Interviewer: How does a small protein hold on to a surface where exposed backbone, aromatic rings, nonpolar side chains and charges all lie close together? That is the problem posed by this site on an inhibitor I9 domain-containing protein from Moraxella.

The target sequence is: MKYLLLIPIIVLTACVNIHHKSGNKKSQMTQTAQSDIFIIYFDKDKKDNLLTHINHYHDEIVYLYDNINAVAVKITATDLNKKVQSYQAIDGVLQITKNEMVQLH

The starting minibinder, of 92 residues, is: GNVKKYTYMPPKSELGKSNKELALKVLREIKEKFKELKNGPLRAQKVPYPEVGKTGWIALIDVDKNFSEEKAKQILEIGKKYKIDIEIEVLQ

This is the structural model for those sequences.
């Protein structure tokens, strides 16, 4: 029996500001896509809203966490901050954080 | 998807007590005990626990499809000993 309280989404993310190359100063009009991995925490009852968004935009599921109702998503966009904000707006998304992981070799 | 996993989550009162150093110590103990895991991947991941307003570090372990259920349960007992969240994913 699972007893989860829904936490209202207060978008308190300072996790994103950016990861946009400021030195992209070619004389040609070039928009360079950027990718990063984000951990997106969701209301278990609204998981499908998030999965539909990921599939619609062809972002990549890296890992699905069972214990914490979260998914690691590799998000790709020319404006990464803006696309992350679209994830934050999904009904059922509770929090988005940057991927912070250490692999033991 | 239909991903097979073995998981342990500590009681709510213990959530957020694990730090990076503990998670890595636990993963090293697991790697030493189970020679099948010497080539990884074994990962420590920082996660929030929103229902208790804390963060902690969890252990993530991938095993091949032939890894025994008995050994997976032994890994979960190590997680229980240290009160650390563990997910073991069976790779296809």
């Amino acid at each position: 029996m699972k007893y989860l309280l829904l936490i209202p989404i207060i978008v308190l993310t300072a996790c994103v500001n950016i990861h946009h190359k400021s030195g992209n100063k070619k004389s040609q009009m070039t928009q360079t896509a950027q990718s990063d991995i984000f951990i997106i925490y969701f209301d278990k009852d609204k998981k499908d809203n998030l999965l539909t968004h990921i599939n619609h935009y062809h972002d990549e599921i890296v890992y699905l966490y069972d214990n914490i109702n979260a998914v690691a998503v590799k998000i790709t966009a020319t404006d990464l901050n803006k696309k992350v904000q679209s994830y934050q707006a999904i009904d059922g998304v509770l929090q988005i954080t940057k991927n912070e992981m250490v692999q033991l070799h | 998807g239909n991903v097979k996993k073995y998981t342990y989550m500590p009681p709510k009162s213990e959530l957020g007590k694990s730090n990076k150093e503990l998670a890595l110590k636990v993963l090293r103990e697991i790697k030493e005990k189970f020679k099948e895991l010497k080539n990884g991947p074994l990962r420590a991941q920082k996660v929030p626990y929103p229902e208790v307003g804390k963060t902690g570090w969890i252990a993530l372990i991938d095993v091949d499809k032939n890894f025994s259920e008995e050994k997976a349960k032994q890994i979960l007992e190590i997680g229980k000993k240290y009160k650390i969240d563990i997910e073991i994913e069976v790779l296809q």

Designer: All structures and outcomes here are model predictions, not experimental findings. At the start, the binder's second strand pairs with the target's backbone at E100, V102 and L104. Other binder strands face the target's stretch from Y63 to I68, and the first helix lies beside the target's C-terminal tail.

Interviewer: Each step alters the parent sequence, meaning the best binder so far. What happens with E89->D?

Designer: Binder E89, on the fourth strand, rests against target Y63. With aspartate, predicted binding is weaker. D89 still touches that ring, so the contacts alone don't explain the loss, though a side chain one carbon shorter may fit less well.

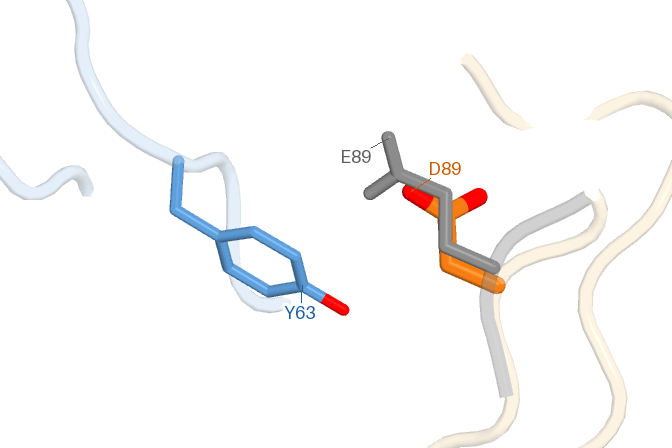
Binder E89->D beside target Y63, with the old side chain in gray, the new one in orange and target residues in blue. The close-ups each come from a single predicted structure, whose polar contacts are dashed; the description keeps to bonds found in a majority of the models.

Interviewer: What about L27->K?

Designer: Binder L27, in the first helix, only grazes target L104. The substitution is predicted to destabilize the complex greatly, and no reliable bound arrangement emerges. Since the leucine makes so little target contact, I infer that it supports the binder's own nonpolar packing, where a charge would be costly.

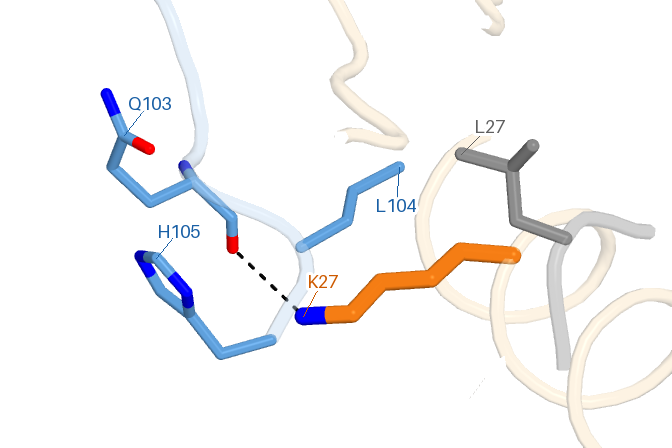
Binder L27->K with target Q103, L104 and H105.

Interviewer: And L27->I, at the same position?

Designer: This replaces the leucine at the edge of target L104 with its isomer. The variant is inferior by the score. Binder I27 and L24 now both lie against target L104, but binder W57 loses contact with target V102. Isoleucine branches next to the backbone, which may disturb the helix and its neighbours, so shape seems to matter here as well as nonpolar character.

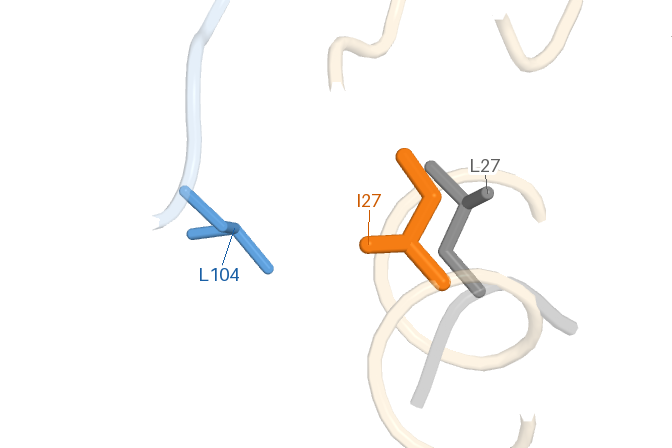
Binder L27->I beside target L104.

Interviewer: Further along that helix, what does K31->T do?

Designer: Binder K31 donates a hydrogen bond to the backbone of target H105. Predicted binding is weaker with threonine. T31 lacks that bond and just brushes target L104. Binder L27 and L42 gain contact with L104, while binder K5 loses its hydrogen bond to target Y63. Threonine is probably too short to reach the end of the target chain as lysine does.

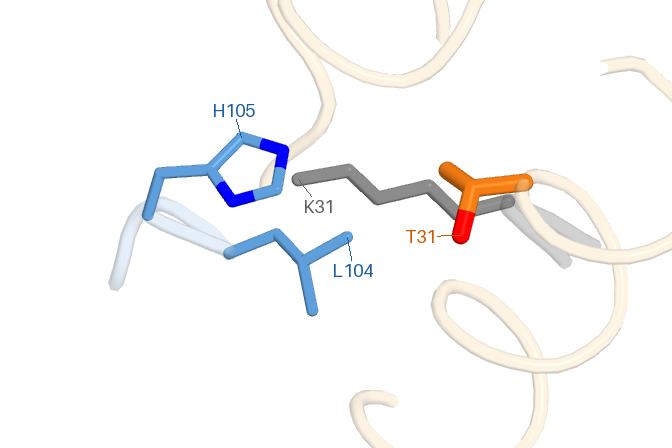
Binder K31->T with target L104 and H105.

Interviewer: How does L60->F fare?

Designer: Binder L60, on the third strand, nestles against target Y63 and Y65. The variant is far inferior by the score. Its placement on the target is too uncertain to describe new contacts. Aromatic rings can stack well, but this space probably fits a leucine and cannot take a larger, rigid ring.

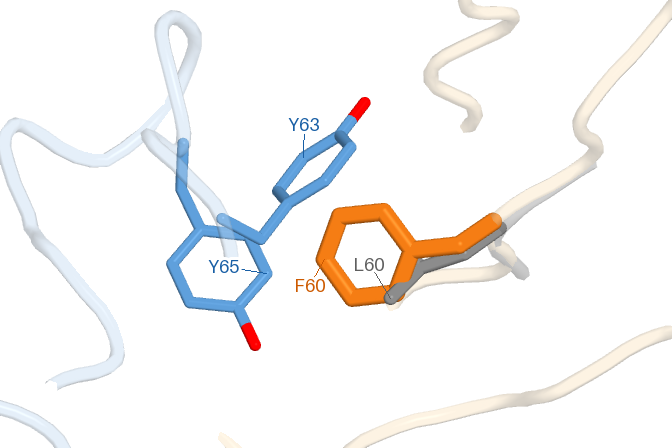
Binder L60->F with target Y63 and Y65.

Interviewer: What comes of D85->M?

Designer: Binder D85, in a loop, touches target N67 and hydrogen-bonds to it. Methionine is predicted to destabilize the complex. M85 meets target I68 instead, and binder E87 gains a hydrogen bond to N67. However, binder Y8 loses its backbone bond to N67, and binder K5 loses its bond to target Y63 and its packing against target D66. The new nonpolar contact apparently doesn't repay the disturbed polar network.

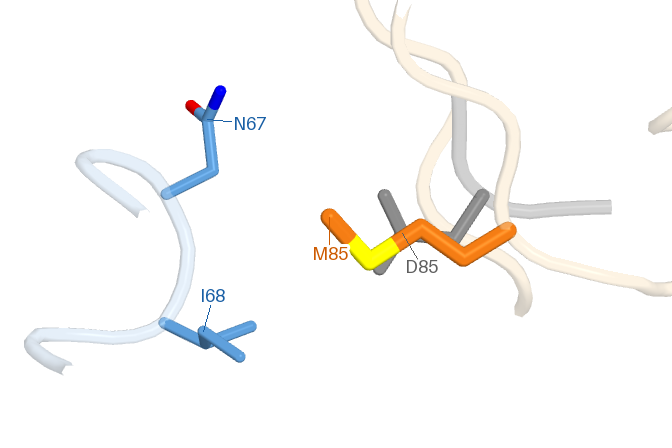
Binder D85->M with target N67 and I68.

Interviewer: On the second strand, what about L42->G?

Designer: Binder L42 pairs with target L104 through a hydrogen bond between their backbones. Predicted binding is weaker with glycine. That bond survives, so the contacts offer no direct explanation. Glycine is flexible and a poor strand former, and it may leave this edge less ready to pair.

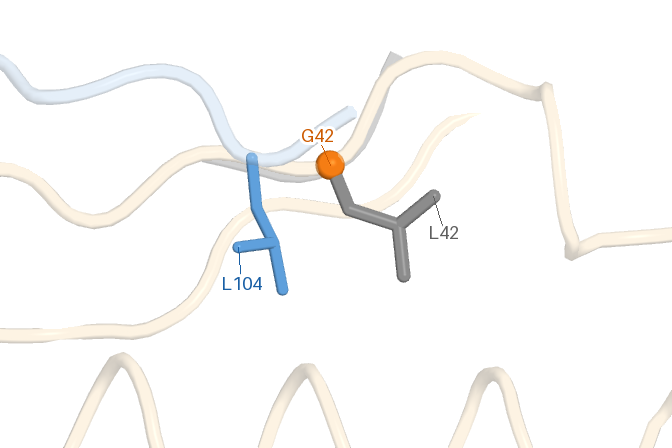
Binder L42->G beside target L104.

Interviewer: And its neighbour, P41->S?

Designer: Binder P41, on the same strand, has only glancing contact with target Q103. Serine is predicted to stabilize the complex, and this variant becomes the parent sequence. S41 hydrogen-bonds to Q103, binder K31 and L42 settle against target L104, and the backbone of binder I86 bonds to target N67. Serine offers a hydroxyl and a backbone NH, both absent from proline, and it may also let the strand sit more naturally.

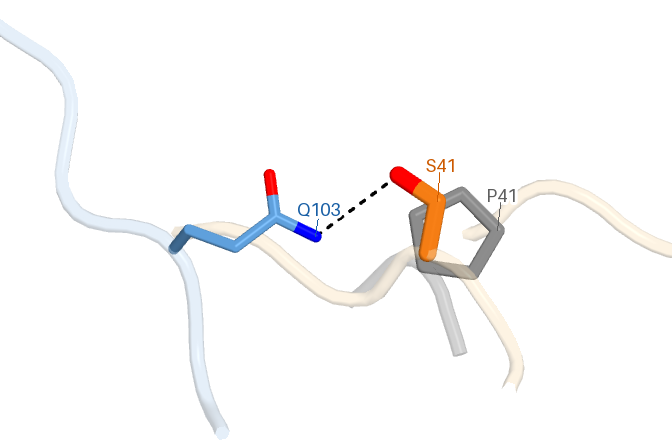
Binder P41->S beside target Q103.

Interviewer: With S41 in place, what does L24->Q do?

Designer: Binder L24, in the first helix, leans on target V102. The variant is superior by the score, so Q24 is carried forward too. Glutamine keeps the V102 contact. Binder L27 and N39 now meet target L104, and N39 bonds to the backbone of target H105. In exchange, binder R28 leaves L104, binder K31 loses its bond to H105, and binder L42 loses its backbone pairing with L104. Glutamine may suit a partly exposed position, but such mixed changes point to no single cause.

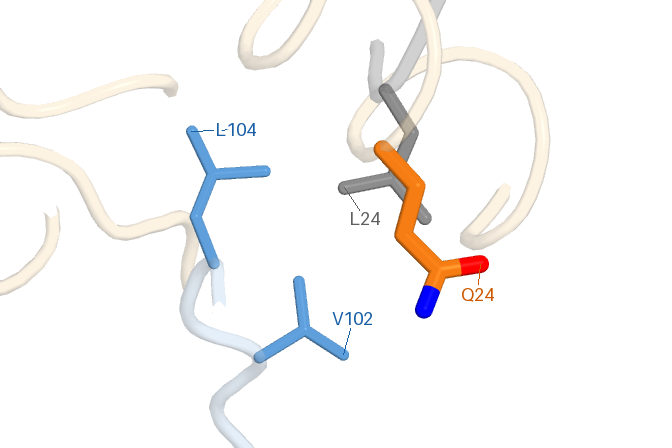
Binder L24->Q with target V102 and L104.

Interviewer: What happens with E87->I?

Designer: Binder E87, on the fourth strand, touches target Y63, Y65, D66 and N67. It hydrogen-bonds to Y63 and to the backbone of D66 and N67, although it lies near the negative charge of D66. Predicted binding is far weaker with isoleucine, and the binder finds no dependable position. Removing the like charge also removes the side chain's hydrogen-bond acceptors, which probably matter much more.

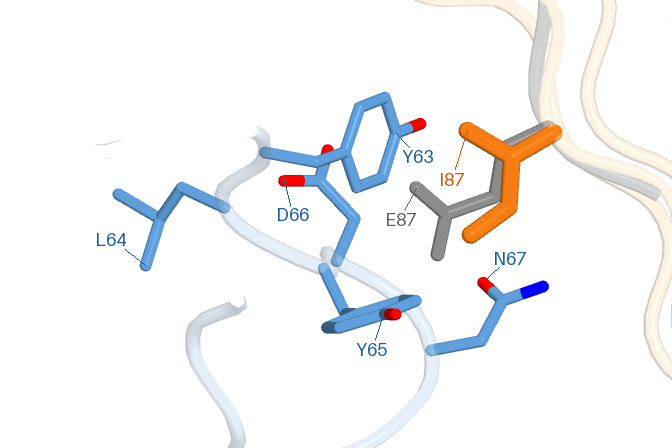
Binder E87->I, overlaid on the parent's pose, with target Y63, L64, Y65, D66 and N67.

Interviewer: And E87->D?

Designer: This shortens the glutamate that bonds to target Y63 and the nearby loop backbone, while keeping its charge. It is predicted to destabilize the complex severely, and there is no trustworthy arrangement to inspect. Together, the two substitutions suggest that the target loop needs a carboxylate delivered at glutamate's reach.

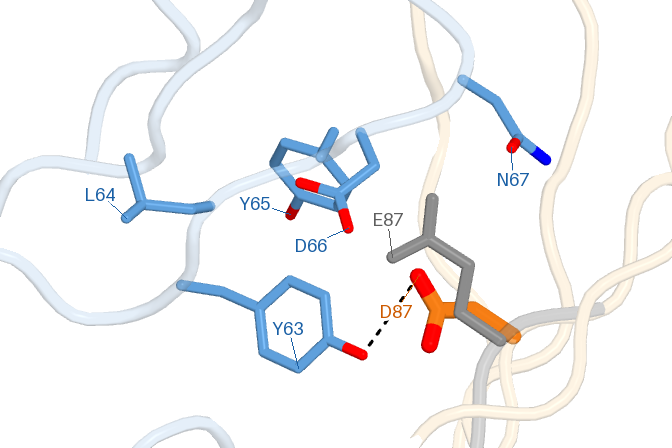
Binder E87->D with target Y63, L64, Y65, D66 and N67.

Interviewer: Back in the helix, how does L27->E fare?

Designer: In the current parent sequence, binder L27 sits against target L104. The variant is far inferior by the score. E27 still touches L104, but binder N39 and L42 lose their packing there, and N39 loses its bond to target H105. As with lysine, the likely trouble is a charge in nonpolar surroundings that fit leucine.

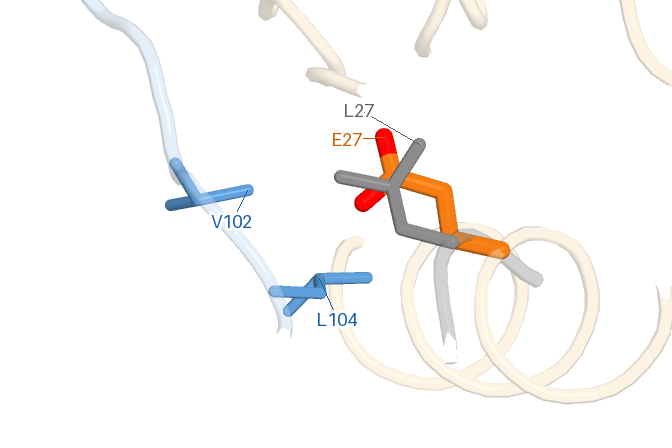
Binder L27->E with target V102 and L104.

Interviewer: What does the step P48->F bring?

Designer: Binder P48, on the second strand, contacts target Y41. Predicted binding is stronger with phenylalanine, which joins the parent sequence. F48 lies against target Y41 and Q95, and its backbone hydrogen-bonds to Y41. Hydrogen bonds also form from binder K31, S41 and L42 to target H105, Q103 and L104, respectively. Binder K20 and Q24 draw away from target V102, and binder L27 from L104. The gain could come from the larger side chain or from freeing the backbone of proline's ring.

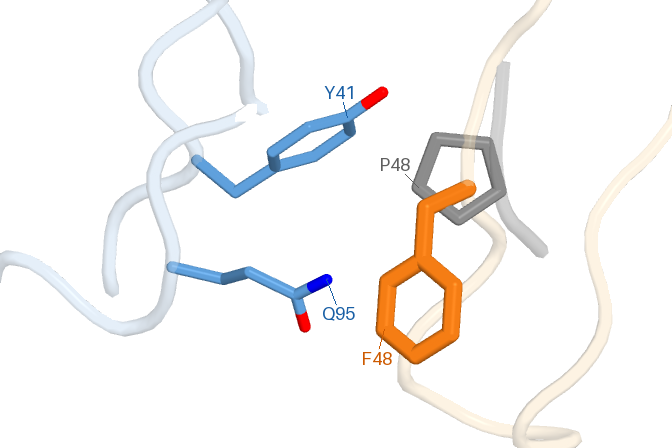
Binder P48->F with target Y41 and Q95.

Interviewer: What if that position changes again, with F48->Q?

Designer: This removes the ring that lies against target Y41 and Q95. Predicted binding is essentially unchanged, and the parent sequence keeps F48. Q48 retains both contacts and the backbone bond, and also reaches target T97. At target Q103, binder G40 gains a backbone bond, while binder S41 loses its bond and R43 its contact. Since two such different side chains do about equally well, the earlier gain probably owes more to replacing proline than to adding an aromatic ring.

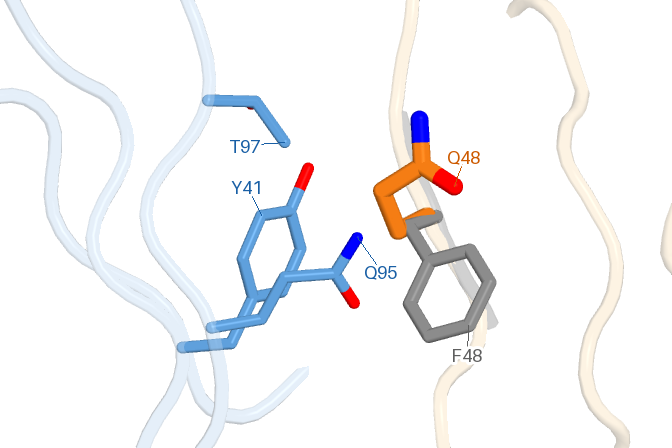
Binder F48->Q with target Y41, Q95 and T97.

Interviewer: What about L91->M?

Designer: Binder L91, in a loop near the chain's end, makes faint contact with target M1. The variant is about level by the score and isn't adopted. M91 has no lasting contact with the target, which suggests that this position contributes little to the interface.

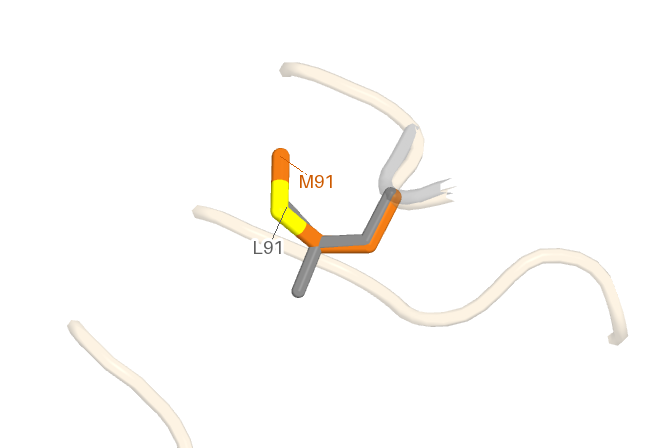
Binder L91->M, with the earlier binder overlaid on the new pose and no target residue near enough to draw.

Interviewer: And V3->I?

Designer: Binder V3, in the N-terminal loop, skims target Y3. The predicted stability of the complex is much the same, so valine stays. I3 makes no persistent target contact, and binder R43 loses contact with target Q103. An extra carbon this far out probably has little to engage.

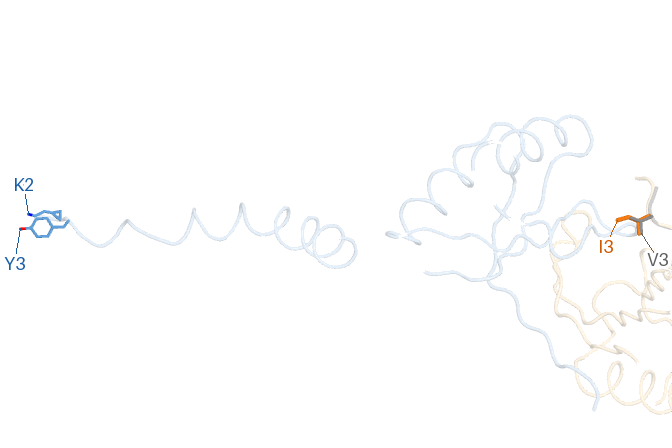
Binder V3->I with target K2 and Y3.

Interviewer: Which design is best overall?

Designer: It is the one carrying L24->Q + P41->S + P48->F. It is far superior to the starting design by the score, and its interface is predicted with confidence.

Its sequence is: GNVKKYTYMPPKSELGKSNKELAQKVLREIKEKFKELKNGSLRAQKVFYPEVGKTGWIALIDVDKNFSEEKAKQILEIGKKYKIDIEIEVLQ

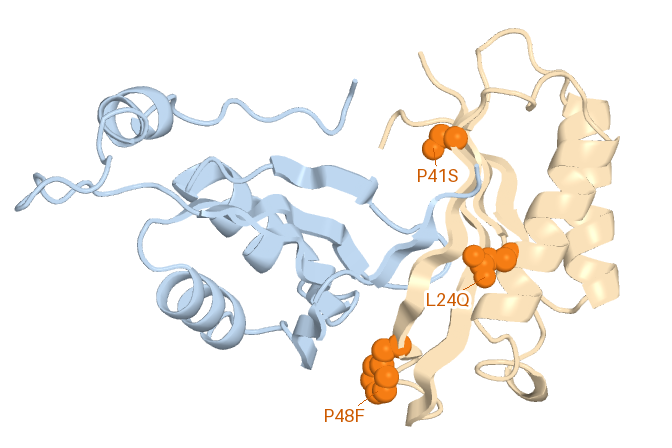
The whole final complex, with the target in pale blue, the binder in pale orange and the side chains of L24->Q + P41->S + P48->F as orange spheres.

Interviewer: So what does this target want from a binder?

Designer: The predictions favor a binder strand whose backbone, at L42, A44 and K46, pairs with target L104, V102 and E100. Binder Q45 adds hydrogen bonds to target Y65 and N99, and K46 forms a salt bridge with E100. That strand does better without proline at 41 or 48 and without glycine at 42. Serine suits 41, and either phenylalanine or glutamine suits 48.

Around target Y63 to N67, the predictions favor exact reach and size. That means glutamate at binder 87, leucine at 60 against the tyrosines, aspartate at 85 and glutamate at 89, with binder K5 forming a salt bridge to target D66. In the binder's helix, they favor glutamine at 24, leucine at 27 and a lysine at 31 that can reach the target's tail. Conservative substitutions at binder 3 and 91 make little difference. The changes most worth avoiding, by these predictions, are a charge at 27, a bulky ring at 60, and a shorter or nonpolar side chain at 87.